# A nanobody against a Streptomyces DUF6303 protein

A tryptophan in a loop beside a set of β-strands is the landmark of this binding site. The target is a DUF6303 family protein from an unclassified Streptomyces, possibly a single domain of it, and the binder is a nanobody. All structures and outcomes here come from computation, not measurement.

Target: MFRAQMTNSGDSWCLYVVLLGVEHWPQRVWPSGHGVPTLVERAQALADMGYEIAPAEWWSWGEYGTDPVDPAGHAALYASVQVIRVSLVASR

Starting nanobody: EVQLQESGGGLVQAGGSLRLSCAASGSTYGIPVEGWYRQAPGKQREVVAVIYVDGYTEYVDSVKGRFTISRDNAKNTVYLQMNSLKPEDTAVYYCNVVTGPDIDDKEWGKGTLVTVSS

This is the structural model for those sequences.
Amino acid sequence: MFRAQMTNSGDSWCLYVVLLGVEHWPQRVWPSGHGVPTLVERAQALADMGYEIAPAEWWSWGEYGTDPVDPAGHAALYASVQVIRVSLVASR
Amino acid sequence: EVQLQESGGGLVQAGGSLRLSCAASGSTYGIPVEGWYRQAPGKQREVVAVIYVDGYTEYVDSVKGRFTISRDNAKNTVYLQMNSLKPEDTAVYYCNVVTGPDIDDKEWGKGTLVTVSS
């Protein structure tokens, strides 16, 4: 199983699959101002990367950047889900 | 830009313990994925342990039950507690922080040598 993460940077959402030890990870970026990608948009992006949400898994949301050292800073939102690689057969 | 400094490596007898530390300095954008990798002489670098911002952890099978990764958010420091060390654990250990999917979103420490004698 793999972990997909969706984060916001500069008012743009990015969804990527974590590939430990790999320098470039598959990703999809939505334009600034798009808002939170819909469930259909996320599923399509994962499928385009060759992944699907793992059985019985669901998106988990959290916040990051609520740091006691800088409590006035705005939190960033992220989402994560477990995914499985979709086998590409016979396109040999 | 993030700079990483490992510490805690050294020589230890088999069955012993070490605690590695990775202190991060500088600012990060994005949601960090933090971990420890190791490289033994003549081998490729391999993942050892990873911790995500929500506390989820992953380990290579050979260290499960012996190594524990943890994070101190106040100190911006990631630890690797290494127990029941074996000669096979001898390697240079590198900490790694990834804040995004691109090559320039990945930062590596300089490494700290762990030698486990039999």

Residues are numbered sequentially along each chain, without an antibody scheme. At the start, the nanobody's CDR3 lies against that tryptophan, Trp25, and the target's nearby Tyr16, Glu23 and Gln27. CDR1 and CDR2 cover the target's Tyr64 and Tyr78, and CDR2 also reaches its Arg3. Each design changes the template, meaning the best nanobody so far, and is compared with it.

## The target's Tyr64, Tyr78 and Arg3

Changing valine 53 to threonine in CDR2 is predicted to be deleterious. Valine packs against the target's Tyr64 and Tyr78, while threonine keeps only Tyr78. The side chains are similar in shape, so the likely cost is a hydroxyl replacing a methyl beside aromatic rings. Contacts gained elsewhere do not compensate, and valine stays.

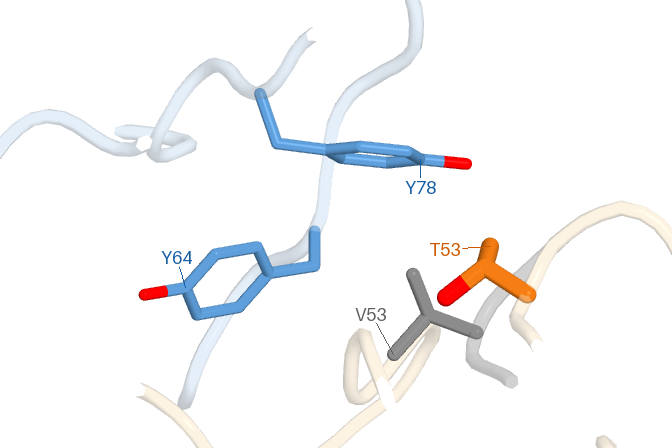
Valine 53 to threonine beside Tyr64 and Tyr78, with the old side chain gray, the new one orange and target residues blue. Dashes in these pictures mark polar contacts in a single prediction; the discussion ignores those that don't recur across predictions.

Threonine 28 to tyrosine, in CDR1, is predicted to be neutral. Threonine only grazes the target's Tyr64, and the much larger ring merely brushes Tyr64 and Thr66. The position seems too peripheral for added bulk to matter, and the template is unchanged.

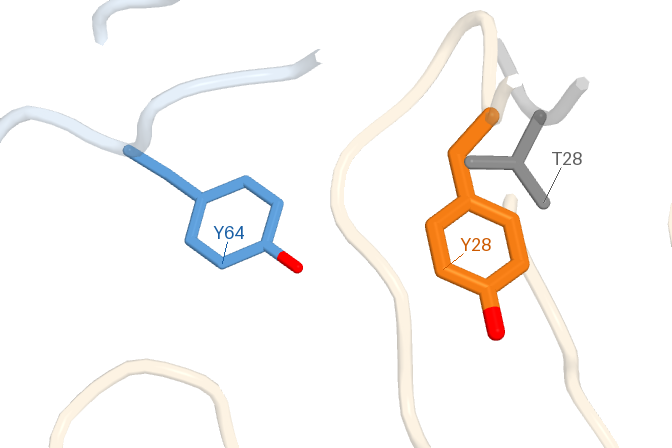
Threonine 28 to tyrosine, with the target's Tyr64.

Tyrosine 52 to lysine, in CDR2, is predicted to destabilize the complex severely. The tyrosine rests on the target's Arg3 and Val18, whereas the lysine design has no reliably modelled binding arrangement. Losing a broad ring and bringing a positive charge near arginine could both contribute. Tyrosine is retained.

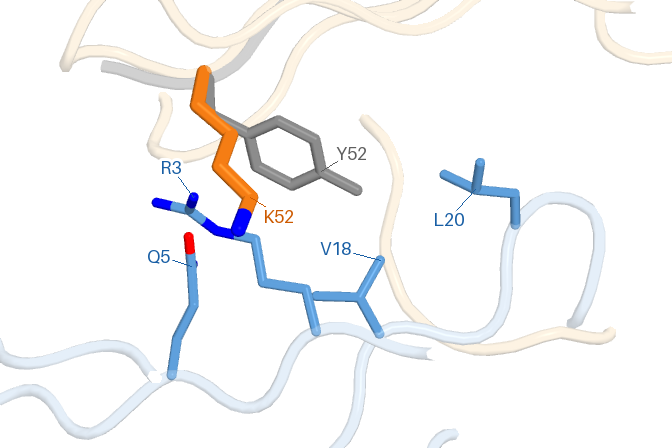
Tyrosine 52 to lysine, laid onto the template's pose, with the target's Arg3, Gln5, Val18 and Leu20.

## CDR3 and the polar contacts

The next design combines valine 98 to leucine, proline 101 to leucine and aspartate 102 to glutamine, all in CDR3, and is predicted to be deleterious. Leu98 still meets the target's Trp25. Proline, however, packs on the target's Tyr16, Trp25 and Gln27 and forms a backbone hydrogen bond with Trp25, while Leu101 holds only Gln27. Gln102 loses the aspartate's hydrogen bond to Gln27. The nanobody shifts, and its framework Tyr37 leaves the target's Gly21. No single change can be blamed, and none is kept.

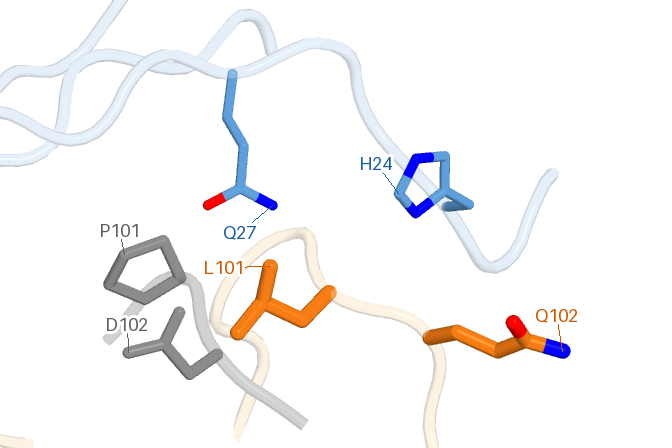
Proline 101 to leucine and aspartate 102 to glutamine near the target's His24 and Gln27, with the old binder laid onto the new pose.

Together, aspartate 54 to isoleucine and glutamate 58 to arginine in CDR2, with lysine 106 to asparagine in CDR3, are predicted to destabilize the complex. Asp54's salt bridge to the target's Arg3 disappears, as do Lys106's packing and its hydrogen bond to the target's Glu23 backbone. The nanobody binds differently, with Ile54 on the target's Cys14 and no lasting contact for Arg58. Losing polar anchors on both sides may explain the move. The template stands.

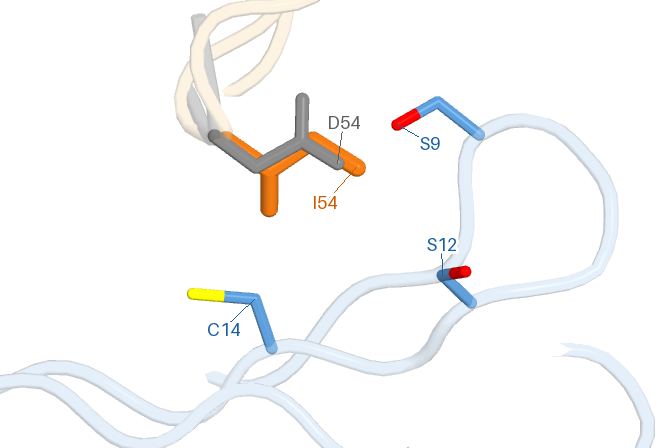
Aspartate 54 to isoleucine near the target's Ser9, Ser12 and Cys14, with the old binder laid onto the new pose.

## The strand surface from Tyr64 to Tyr16

The predicted effect of threonine 28 to serine is neutral. A faint contact with the target's Tyr64 gives way to an equally faint one with Thr66. As with tyrosine here, side-chain size appears unimportant, and threonine remains.

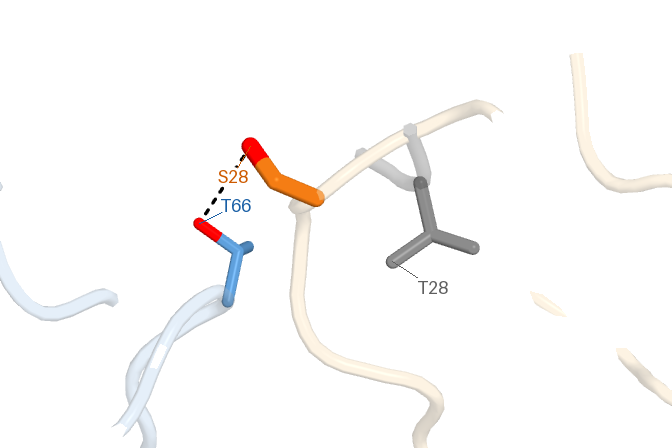
Threonine 28 to serine near the target's Thr66, with the old binder laid onto the new pose.

Valine 53 to methionine is predicted to leave the complex about as stable as before. Methionine packs on the target's Tyr64 and Tyr78, as valine does. Set beside the threonine result, this suggests that nonpolar character matters more here than exact shape. The change is not adopted.

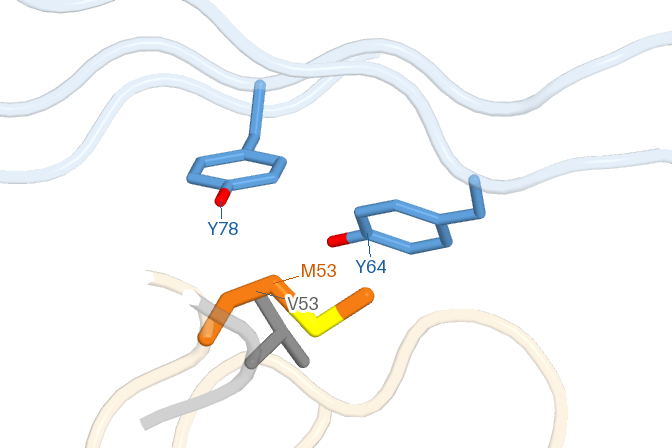
Valine 53 to methionine, with the target's Tyr64 and Tyr78.

In CDR3, glycine 100 to tyrosine is predicted to be deleterious. Glycine lies lightly against the target's Tyr16 and Trp25. The new ring reaches the target's Cys14, but the nanobody shifts, pulling its Tyr37 off Gly21 and its Pro101 off Tyr16. The loop may accommodate a side chain poorly at this point, so glycine stays.

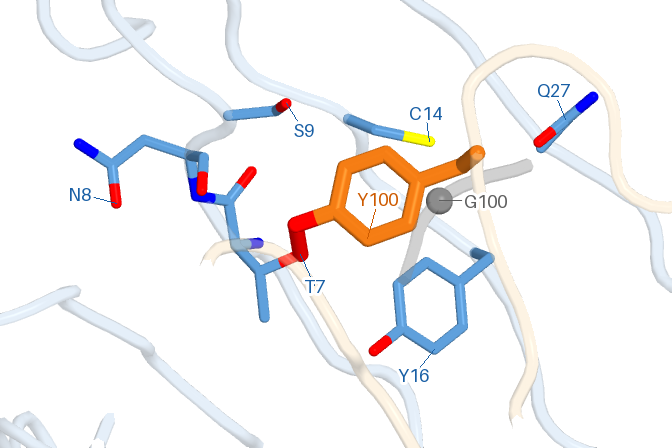
Glycine 100 to tyrosine among the target's Thr7, Asn8, Ser9, Cys14, Tyr16 and Gln27, with the old binder laid onto the new pose.

In CDR1, proline 32 to leucine is predicted to be beneficial. Proline packs on the target's Tyr64, and leucine adds Thr7. The nanobody shifts, bringing its Tyr29 against the target's Gly65, Thr66 and Asp67. Its Tyr37 and Pro101 give up the same contacts as in the previous design, but the longer nonpolar side chain and closer CDR1 fit apparently outweigh that. This becomes the template.

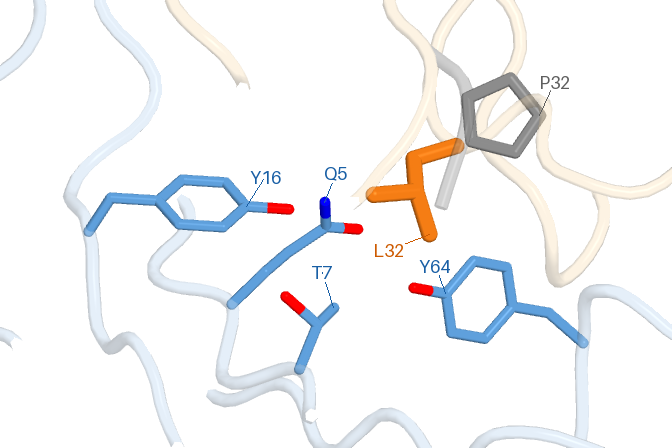
Proline 32 to leucine, with the target's Gln5, Thr7, Tyr16 and Tyr64.

## The Trp25 loop and the Arg3 strand

Isoleucine 103 to leucine, in CDR3, is predicted to be strongly deleterious. In the new template, isoleucine packs on the target's Tyr16, Trp25 and Gln27, while leucine reaches only Tyr16. The two are isomers, so the penalty probably reflects how branching fits this spot. The change is dropped.

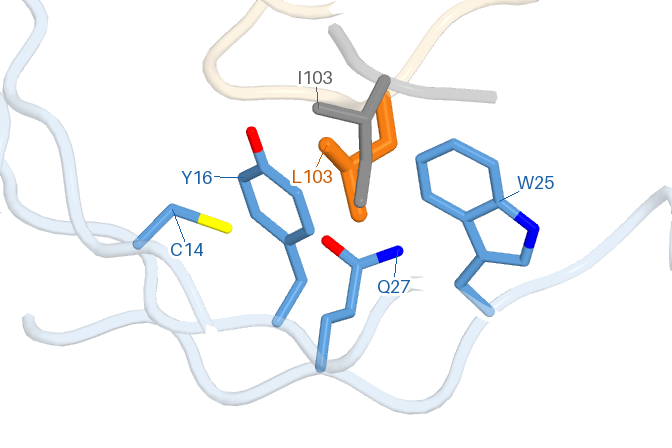
Isoleucine 103 to leucine, with the target's Cys14, Tyr16, Trp25 and Gln27.

Combining aspartate 54 to isoleucine, isoleucine 103 to phenylalanine and aspartate 104 to glutamine is predicted to destabilize the complex greatly. Ile54 packs on the target's Ser60, Tyr78 and Ser80 but cannot form the salt bridge to Arg3. Phe103 keeps the isoleucine's partners, and Gln104, like the aspartate, makes only glancing contact. The lost salt bridge is a plausible cause, though it is not isolated. The template is retained.

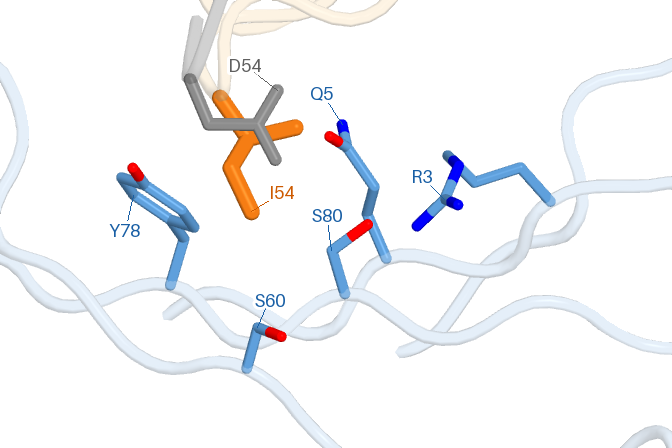
Aspartate 54 to isoleucine, with the target's Arg3, Gln5, Ser60, Tyr78 and Ser80.

A design with tyrosine 52 to arginine, aspartate 54 to glutamate and aspartate 104 to lysine is predicted to be highly deleterious. Glu54 preserves the salt bridge to the target's Arg3 and adds a hydrogen bond to Ser80. Arg52, however, loses the target's Val18 and puts its positive charge close to Arg3, while Lys104 finds no steady partner. Repulsion would fit the earlier result with Lys52, but the other changes may contribute. None carries forward.

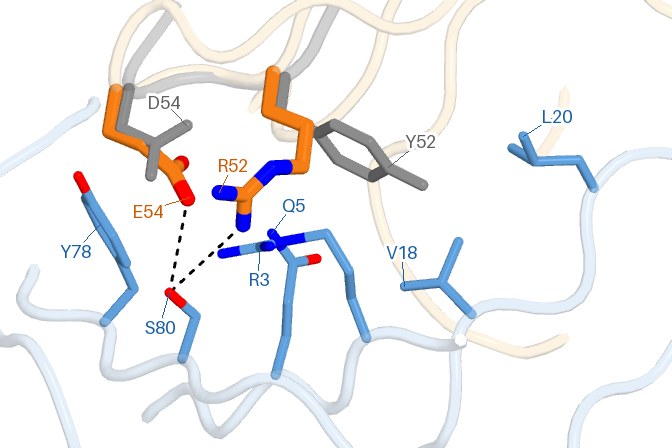
Aspartate 54 to glutamate and tyrosine 52 to arginine, with the target's Arg3, Gln5, Val18, Leu20, Tyr78 and Ser80.

On its own, aspartate 104 to asparagine is predicted to destabilize the complex. Aspartate only skims the target's Trp25 loop, whereas asparagine packs on His24 and hydrogen-bonds to it and to the Trp25 backbone. Elsewhere, the nanobody's Tyr29 loses packing on the target's Gly65, and its Pro101 leaves Ser9. The local contacts do not explain the outcome. Aspartate stays.

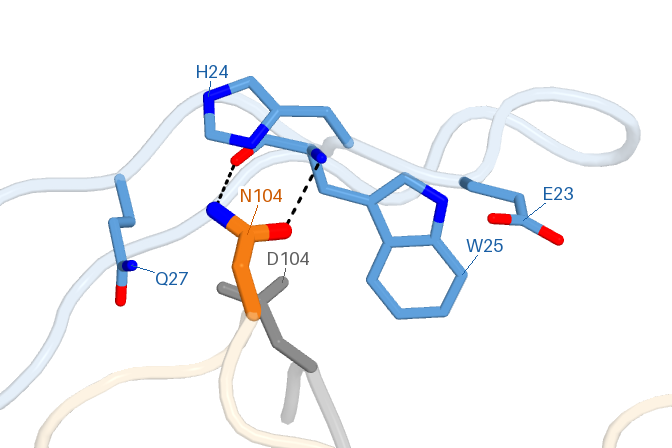
Aspartate 104 to asparagine, with the target's Glu23, His24, Trp25 and Gln27.

Isoleucine 103 to serine is predicted to stabilize the complex. Serine gives up packing on the target's Tyr16, Trp25 and Gln27, instead lying against Glu23 with a backbone-to-backbone hydrogen bond. The nanobody's Tyr37 regains the target's Gly21, and its Pro101 returns to Tyr16. A small residue seems to let CDR3 settle differently, whereas bulky ones must fit a demanding surface. This design is the new template.

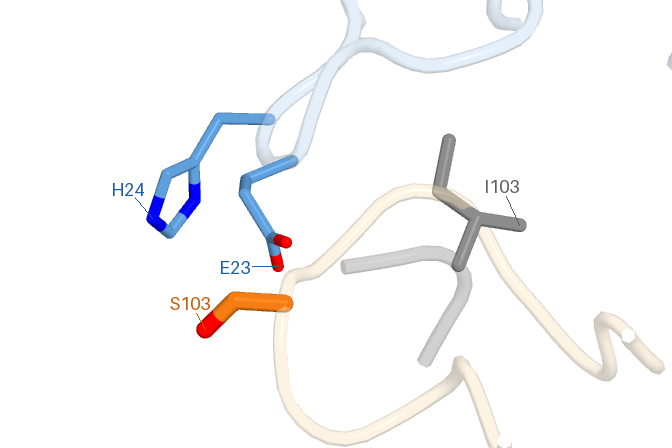
Isoleucine 103 to serine near the target's Glu23 and His24, with the old binder laid onto the new pose.

## The CDR loops across the site

Tyrosine 29 to serine and valine 33 to isoleucine in CDR1, with tyrosine 56 to leucine in CDR2, are jointly predicted to be beneficial. Ser29 keeps the backbone hydrogen bond to the target's Gly65 while shedding packing on Thr66 and Pro68. Valine 33 scarcely reaches the target, but isoleucine packs on its Val18 and Trp25, and the nanobody's Tyr52 leaves Val18. Leu56 largely lets go of the target's Arg3. The nonpolar packing of Ile33 is a plausible source of the gain, although it is not tested alone. All three changes enter the template.

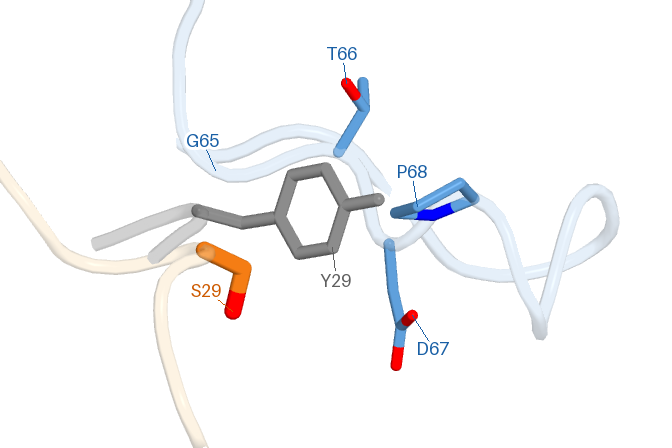
Tyrosine 29 to serine, with the target's Gly65, Thr66, Asp67 and Pro68.

For glycine 100 to asparagine, the prediction is strong destabilization. Glycine brushes the target's Trp25, and asparagine makes no stable contact. The nanobody's Pro101 loses its backbone hydrogen bond with Trp25, and its Tyr37 leaves the target's Gly21. Together with the tyrosine result, this suggests that the loop depends on glycine's small size or backbone freedom. Glycine is kept.

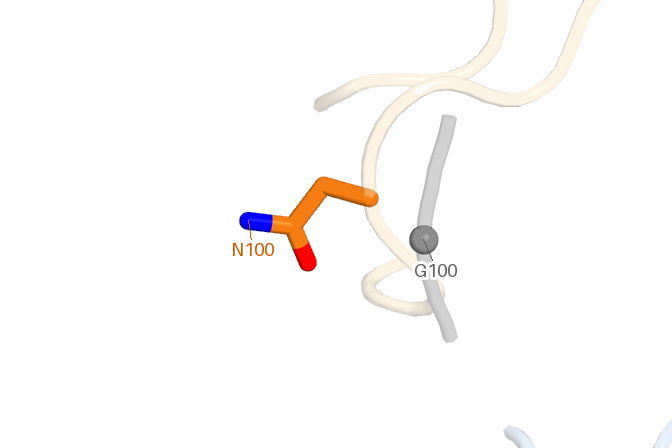
Glycine 100 to asparagine, with no target residue close enough to be drawn.

Isoleucine 31 to methionine, tyrosine 52 to glutamine and valine 98 to isoleucine, one change in each CDR, are together predicted to be deleterious. Each keeps its target partner: Tyr64 (faintly), Arg3 and Trp25, respectively. Yet the nanobody's Ser29 loses its hydrogen bond to Gly65, its Ile33 trades Trp25 for Leu20, and its Tyr37 stops packing on Gly21. The cost may lie in these indirect losses, with no one change identifiable as the cause. The template is unchanged.

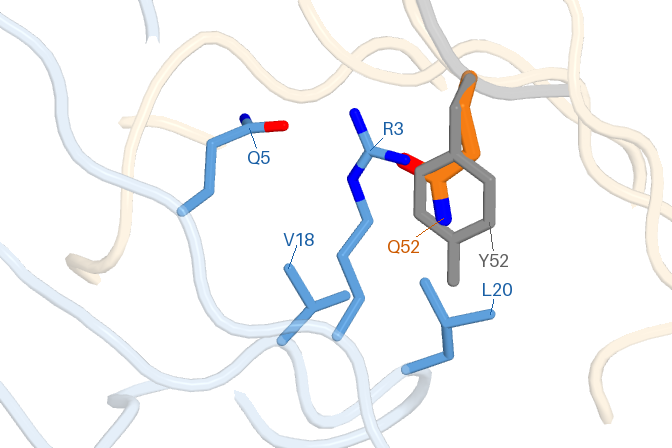
Tyrosine 52 to glutamine, with the target's Arg3, Gln5, Val18 and Leu20.

## The interface as a whole

The best design carries Ser29, Leu32, Ile33, Leu56 and Ser103. It is predicted to form a much more stable complex than the starting nanobody, with a confidently modelled interface.

Final nanobody: EVQLQESGGGLVQAGGSLRLSCAASGSTSGILIEGWYRQAPGKQREVVAVIYVDGLTEYVDSVKGRFTISRDNAKNTVYLQMNSLKPEDTAVYYCNVVTGPDSDDKEWGKGTLVTVSS

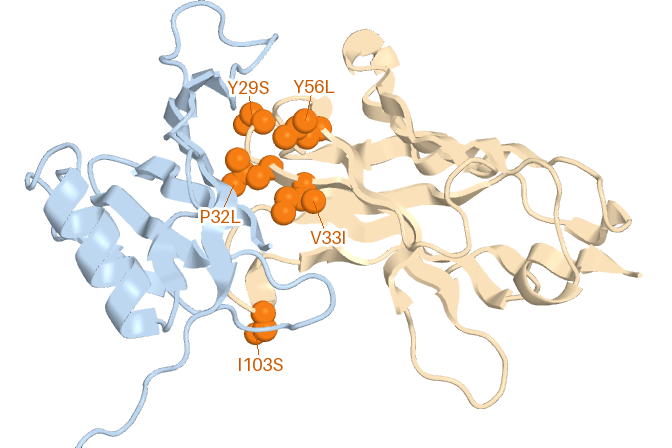
The final complex, with the target pale blue, the binder pale orange and side chains that differ from the start as orange spheres.

The predictions favor nonpolar cover for the target's aromatic residues. The nanobody's Ile33, Val98 and Pro101 pack on Trp25, Leu32 on Thr7 and Tyr64, and valine or methionine at 53 on Tyr64 and Tyr78. Opposite the target's Arg3, they favor tyrosine at 52 and an acidic residue at 54.

Along the target's loops, the modelled interface relies on hydrogen bonds to the backbone. The nanobody's Ser29 bonds to Gly65, Tyr37 to Gly21, Pro101 to Trp25, and Ser103 and Lys106 to Glu23, while its Asp102 engages His24 and Gln27. In CDR3, the predictions favor glycine at 100, a small serine at 103 and aspartate at 104, whereas position 28 in CDR1 tolerates small or large residues. They disfavor positive charge at 52, threonine at 53, leucine at 103, and the added side chains tried at 100.